Researcher: The target is a bacteriocin from the Terrabacteria group.

Target sequence: MAELLGEAAPAFTTYWASVGRKVRYPAGGGTWEYGFWDAKARSYFTVNRCHTSTVTVNDRTQRSINTRGGQKSIAELWATNLPGTKDSYYYNFC

Starting minibinder sequence: SEMLRIYRFRTLEMIQTIRRPIRIEQARARAAAKDDSKDGKRELKSALQNVKTLKANLKEAQAYVRKVERAMAEEAANQ

Predicted complex (target, then binder):
Amino acid sequence: MAELLGEAAPAFTTYWASVGRKVRYPAGGGTWEYGFWDAKARSYFTVNRCHTSTVTVNDRTQRSINTRGGQKSIAELWATNLPGTKDSYYYNFC
Amino acid sequence: SEMLRIYRFRTLEMIQTIRRPIRIEQARARAAAKDDSKDGKRELKSALQNVKTLKANLKEAQAYVRKVERAMAEEAANQ
């Protein structure tokens, strides 16, 4: 249930399955782009209210700044996405 | 096994992918080094840190390929 609202939005956690840019349209609105491509784990979110996005790769986490409505929030980590890597992708509202 | 061949192939593919961001960040560092303002120094520090991170990731991927290749050789020796 990746579209649940709030700070505890479900993570997409896997290796290999996260390869490539994926696009979802959460029930609370907006466009969520996430996945691993071009050597980075990425979570980008655009929606008409204050929002953030976050990526986690193993023990590393990067959260976007609080982002105004209409702008794309950006969370990125350089990663290898080797088998056994745990990568998680989030969006949230402020 | 087939899984080991897949692991090797995908990791080699990732290694190829990492090299381009390294070149981009190195070029960004060279350009930033010519700008002695505060913005130039901040940009240089950022680019050099990215190069360091990407090179560490490259080494990790290369080490993983060697691990897979050793496992494949062990399988072949046991056949």

Modeller: All the structures and binding effects discussed here are computed predictions, not measurements.

Researcher: Is the variant with binder mutations T11L and Y64W predicted to bind the target more strongly?

Modeller: No, it is predicted to bind far more weakly. In the starting binder, Thr11 on helix 1 grazes the target's Leu82, while Tyr64 on helix 2 rests against target residues Leu82 and Pro83. The variant has no reliable modelled placement, and this step cannot separate the mutations. The starting design remains the current lead.

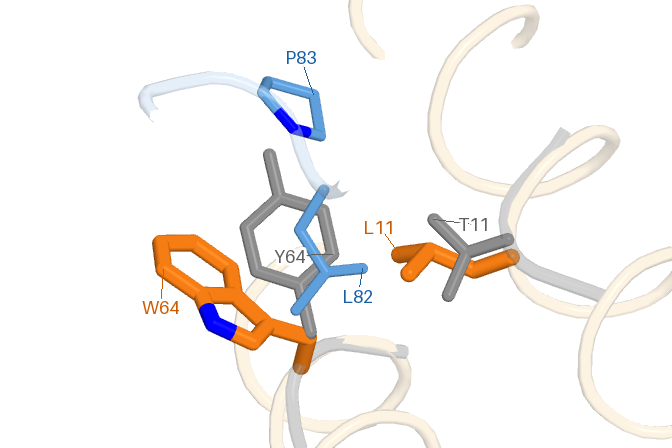
T11L and Y64W are overlaid on the earlier design's pose, with old side chains gray, new ones orange and target residues Leu82 and Pro83 blue. Each close-up shows one of several predicted models, with close polar atoms joined by dashes; a bond that most other predictions lack is treated as absent in the text.

Researcher: What's the verdict on T11L alone?

Modeller: Unfavourable, with far weaker predicted binding, so it is dropped. Replacing the small, hydroxyl-bearing threonine with a larger hydrocarbon is enough to leave the binder's placement uncertain. Its faint original contact with the target's Leu82 doesn't explain so large an effect.

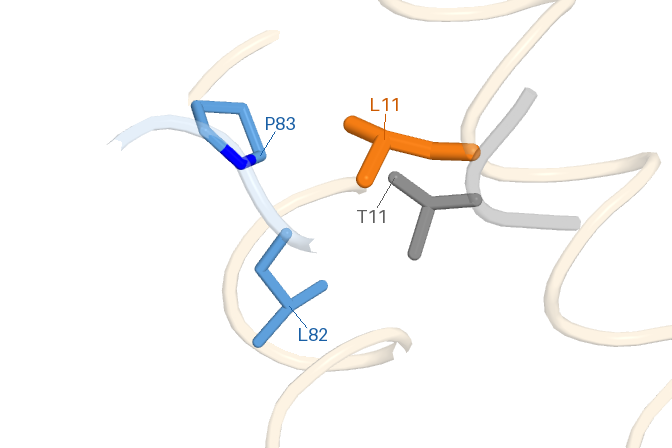
T11L is shown with target residues Leu82 and Pro83.

Researcher: Does R10M compromise recognition of the target?

Modeller: No, predicted recognition is essentially unaffected. Arginine and methionine at this helix 1 position both lie against the target's Trp16, which suggests that the contact uses arginine's hydrocarbon stem more than its charge. The current lead keeps Arg10.

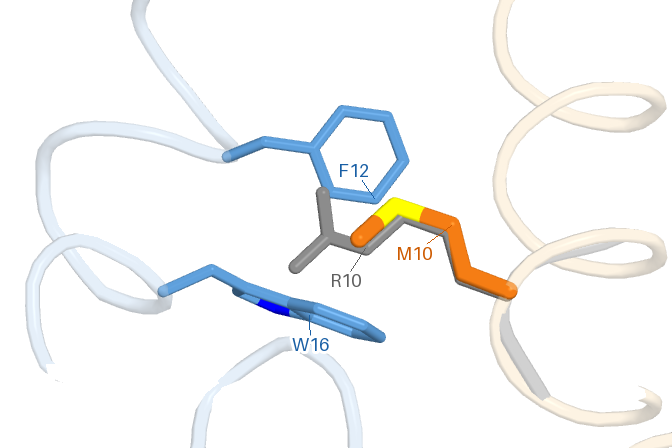
R10M is shown with target residues Phe12 and Trp16, with the old binder laid onto the new pose.

Researcher: Is the variant with I18M and L54D predicted to bind more strongly?

Modeller: No, its computed binding is far weaker, and neither mutation is kept. The binder's Ile18 on helix 1 only brushes the target's Ala39, whereas its Leu54 on helix 2 sits against the target's Trp78. The variant's contacts cannot be assigned reliably. Burying a charged aspartate beside that ring is plausibly costly, but I18M may also contribute.

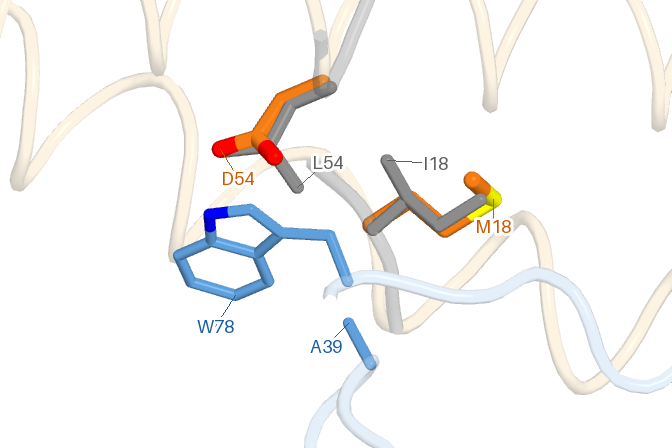
I18M and L54D are overlaid on the earlier design's pose with target residues Ala39 and Trp78.

Researcher: What's the verdict on Y64V?

Modeller: Unfavourable, with weaker predicted binding. Valine keeps the tyrosine's contact with the target's Leu82 but loses the neighbouring Pro83, probably because it is too short to span both. Elsewhere, the binder's Met14 picks up the target's Phe36, apparently without compensating. Tyr64 stays in the current lead.

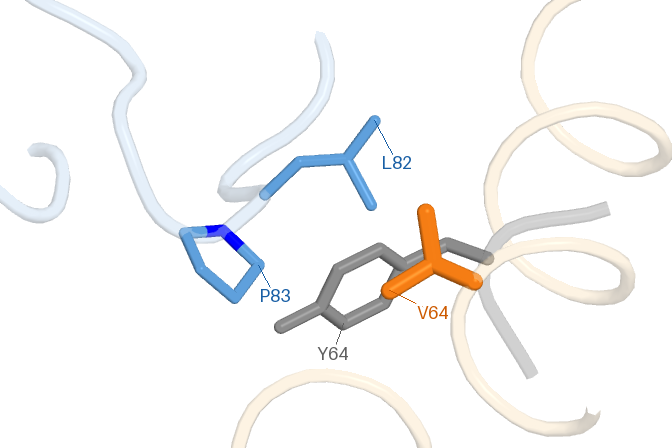
Y64V is shown with target residues Leu82 and Pro83.

Researcher: Does N57Y compromise recognition?

Modeller: Yes, predicted recognition is compromised. The binder's Asn57 on helix 2 meets the target's Thr80, and tyrosine extends that contact to Trp78 and Ala79. However, the binder's Met14 loses the target's Leu82, and the binder's Thr53 loses Trp78. The bulky ring may fit poorly despite touching more surface, so asparagine stays.

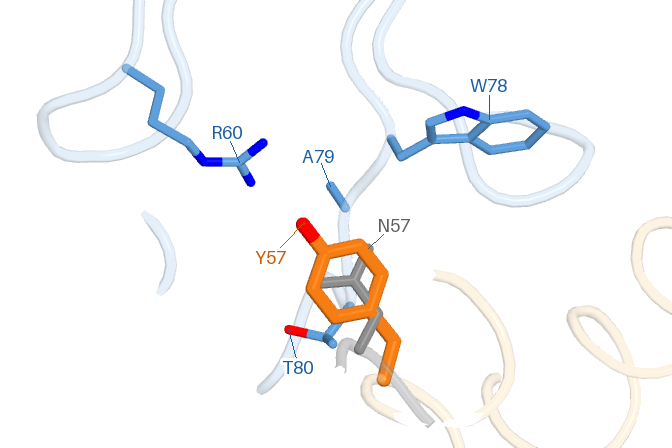
N57Y is shown with target residues Arg60, Trp78, Ala79 and Thr80.

Researcher: Is the variant with T17F and N50W predicted to bind more strongly?

Modeller: No, it is expected to bind far more weakly. In the current lead, Thr17 on helix 1 touches the target's Asp38, and Asn50 on helix 2 touches the target's Trp78. With large aromatics at both positions, no dependable binding arrangement emerges. Crowding is a reasonable guess, though either mutation could be responsible. Both are dropped.

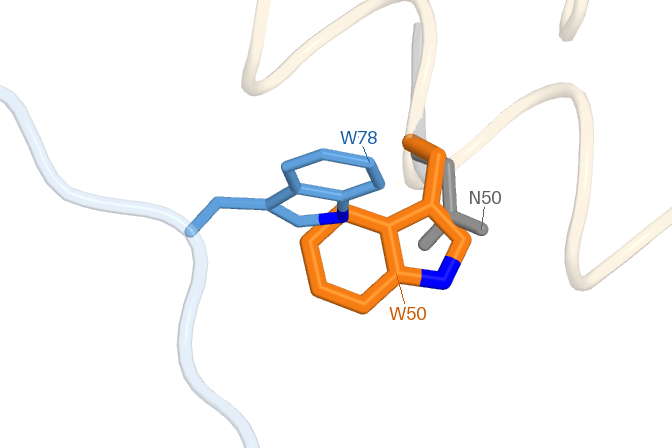
N50W is overlaid on the earlier design's pose with target residue Trp78.

Researcher: What's the verdict on N50S?

Modeller: Favourable: predicted binding improves. Serine keeps the asparagine's contact with the target's Trp78 and adds a hydrogen bond to it. The binder's Glu25 on helix 1 also comes to rest against that tryptophan. A small polar side chain seems to suit this spot, perhaps because it can bond without crowding the ring. The N50S variant becomes the current lead.

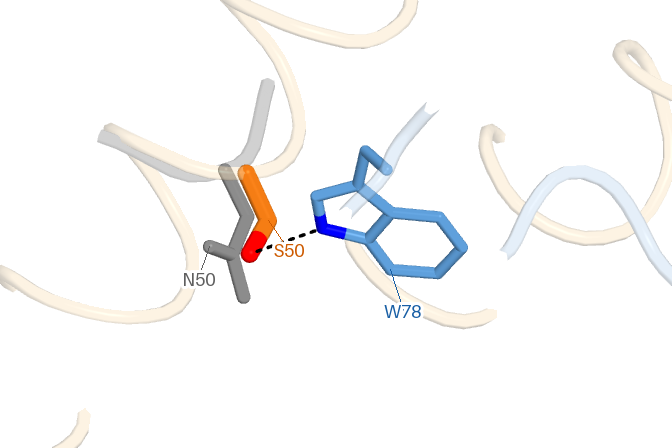
N50S is shown with target residue Trp78.

Researcher: Does R10L, added to that lead, compromise recognition?

Modeller: No, modelled recognition is about the same. Leucine takes over arginine's contact with the target's Trp16, as methionine does, again suggesting that the positive charge is dispensable. The mutation is not carried forward.

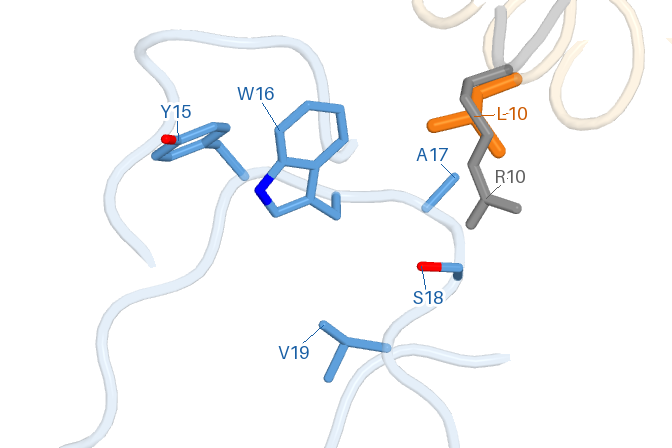
R10L is shown with target residues Tyr15, Trp16, Ala17, Ser18 and Val19.

Researcher: Is the E25D variant predicted to bind more strongly?

Modeller: No, predicted binding is far weaker. The binder's Glu25 lies against the target's Trp78, and with aspartate there the complex cannot be modelled with confidence. The charge is the same but the side chain is one methylene shorter, so reach may matter, as may aspartate's lower tendency to form helices. Glutamate stays.

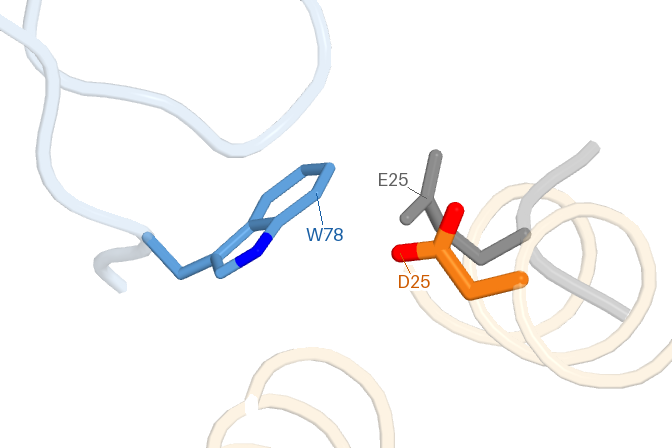
E25D is shown with target residue Trp78.

Researcher: What's the verdict on N57Y now that the binder carries Ser50?

Modeller: Unfavourable again, with weaker predicted binding. Tyrosine once more covers the target's Trp78 and Ala79 as well as Thr80. The binder's Ile18 also settles against the target's Ala39, while the target's Asp38 gains a salt bridge from binder Arg20 and a contact from binder Pro21. These gains don't explain the decline, and the current lead keeps Asn57.

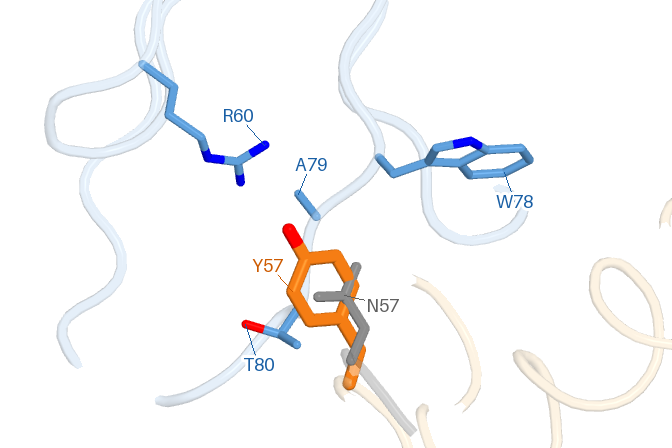
N57Y is shown with target residues Arg60, Trp78, Ala79 and Thr80.

Researcher: Does E25L compromise recognition?

Modeller: Yes, predicted recognition suffers, though less than with aspartate. Leucine still touches the target's Trp78, so contact alone seems insufficient. Taken together, the substitutions suggest that this position benefits from both glutamate's length and its charged end. The current lead is unchanged.

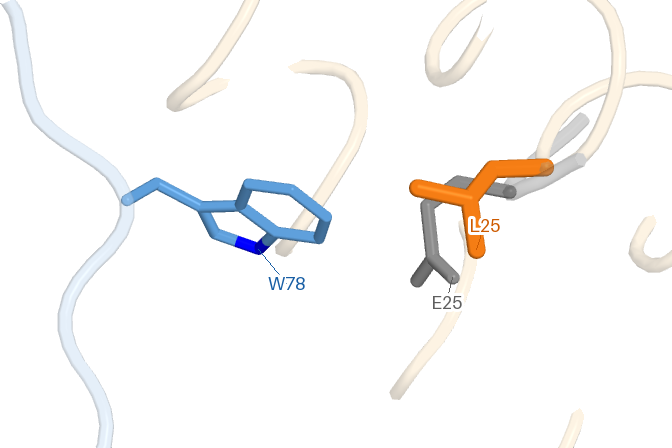
E25L is shown with target residue Trp78.

Researcher: Is the variant with L54I and Y64E predicted to bind more strongly?

Modeller: No, it is computed to bind far more weakly. The binder's Ile54 touches the target's Trp78 as leucine does. Glutamate at binder position 64 keeps the target's Leu82 but loses Pro83, and the binder's Tyr7 parts from the target's Trp16. A charge probably suits the nonpolar leucine and proline patch poorly, though isoleucine's different branching could also cost something. Neither mutation is kept.

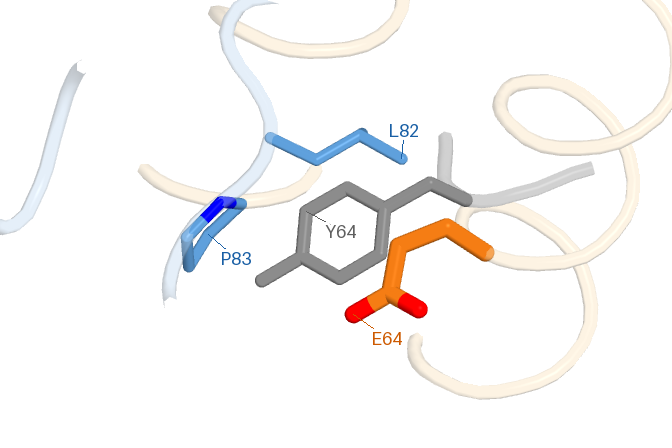
Y64E is shown with target residues Leu82 and Pro83.

Researcher: What's the verdict on Y7R with R10V?

Modeller: Neutral. Predicted binding is about the same, although helix 1 changes partners. The binder's Tyr7 leans on the target's Trp16 and Pro83, whereas arginine there touches the target's Phe12 and hydrogen-bonds to its backbone. Binder position 10 shifts from Trp16 to the target's Tyr15, which also gains a hydrogen bond with the binder's Thr11. The new contacts may offset the lost ones, and the current lead stays as it is.

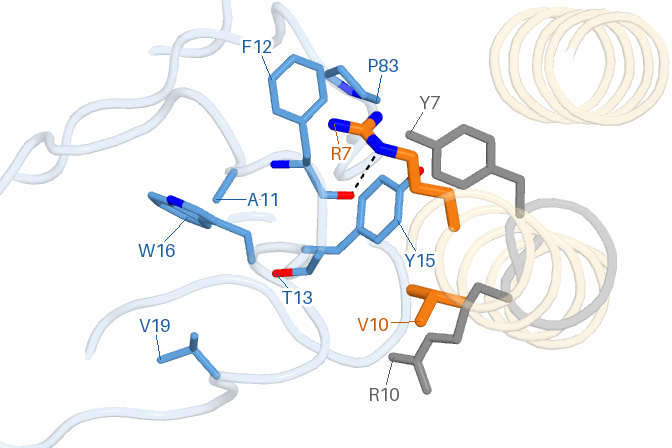
Y7R and R10V are shown with target residues including Phe12, Tyr15, Trp16 and Pro83.

Researcher: Do I6M and M14L together compromise recognition?

Modeller: No, predicted recognition improves. Both lie on helix 1. At binder position 6, isoleucine's contact with the target's Trp16 fades to a light touch with methionine. At position 14, methionine meets the target's Thr80, Asn81 and Leu82, whereas leucine keeps Thr80 and turns to the target's Phe36 and Ala39. That nonpolar surface plausibly suits leucine, but neither mutation is tested alone, so the credit belongs to the pair. Both join N50S in the current lead.

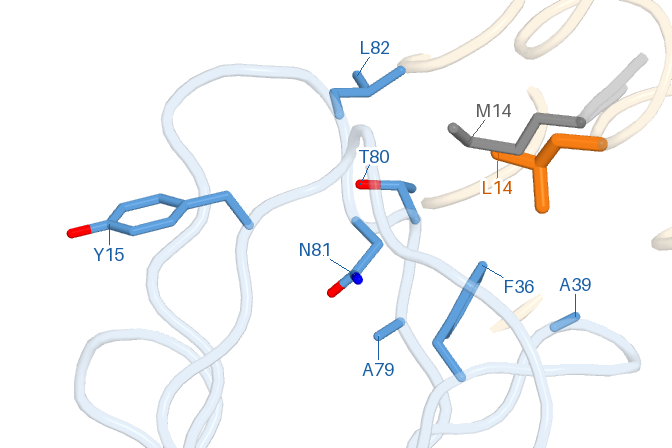
M14L is shown with target residues including Phe36, Ala39, Thr80, Asn81 and Leu82.

Researcher: Is the P21N variant predicted to bind more strongly?

Modeller: Yes, it is predicted to bind more strongly. Asparagine on helix 1 keeps proline's contact with the target's Trp78 and adds a hydrogen bond to the target's Asp38. The binder's Arg20 forms a salt bridge with that aspartate, and binder Thr17 gains the target's Ala39, while binder Thr11 loses the target's Leu82. The amide offers a hydrogen-bond donor that proline lacks, and removing proline may also relax the helix. P21N is kept.

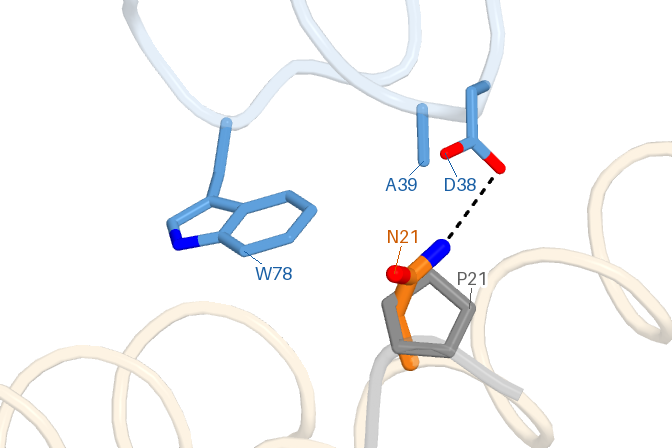
P21N is shown with target residues Asp38, Ala39 and Trp78.

Researcher: Which design comes out best overall?

Modeller: The one carrying I6M, M14L, P21N and N50S. It is predicted to bind far better than the starting design, and its interface is modelled with confidence.

Final sequence: SEMLRMYRFRTLELIQTIRRNIRIEQARARAAAKDDSKDGKRELKSALQSVKTLKANLKEAQAYVRKVERAMAEEAANQ

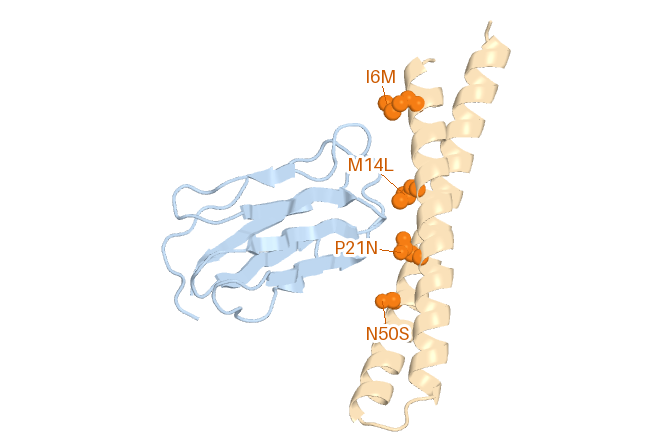
The whole final complex is shown with the target pale blue, the binder pale orange and the side chains that differ from the start as orange spheres.

Researcher: What does this target want from a binder?

Modeller: The predictions favour surrounding the target's Trp78 from both helices, using binder residues Asn21, Glu25, Ser50, Thr53 and Leu54. Position 50 does best with a small hydrogen-bonding side chain, and position 25 with glutamate over aspartate or leucine. At the target's Asp38, the preferred binder supplies polar partners in Asn21 and Arg20, with Thr17 alongside.

They also favour covering the nonpolar patches. The binder's Leu14, introduced together with Met6, meets the target's Phe36 and Ala39, and the ring of binder Tyr64 spans the target's Leu82 and Pro83. Binder positions 7 and 10, near the target's Trp16, appear more tolerant.

The predictions argue against leucine at binder position 11, tyrosine at 57 and shortening Tyr64 to valine. Acidic residues at 54 or 64 and large aromatics at 17 or 50 are also suspect, though that evidence comes only from paired mutations. As N57Y shows, touching more of the target does not by itself improve predicted binding.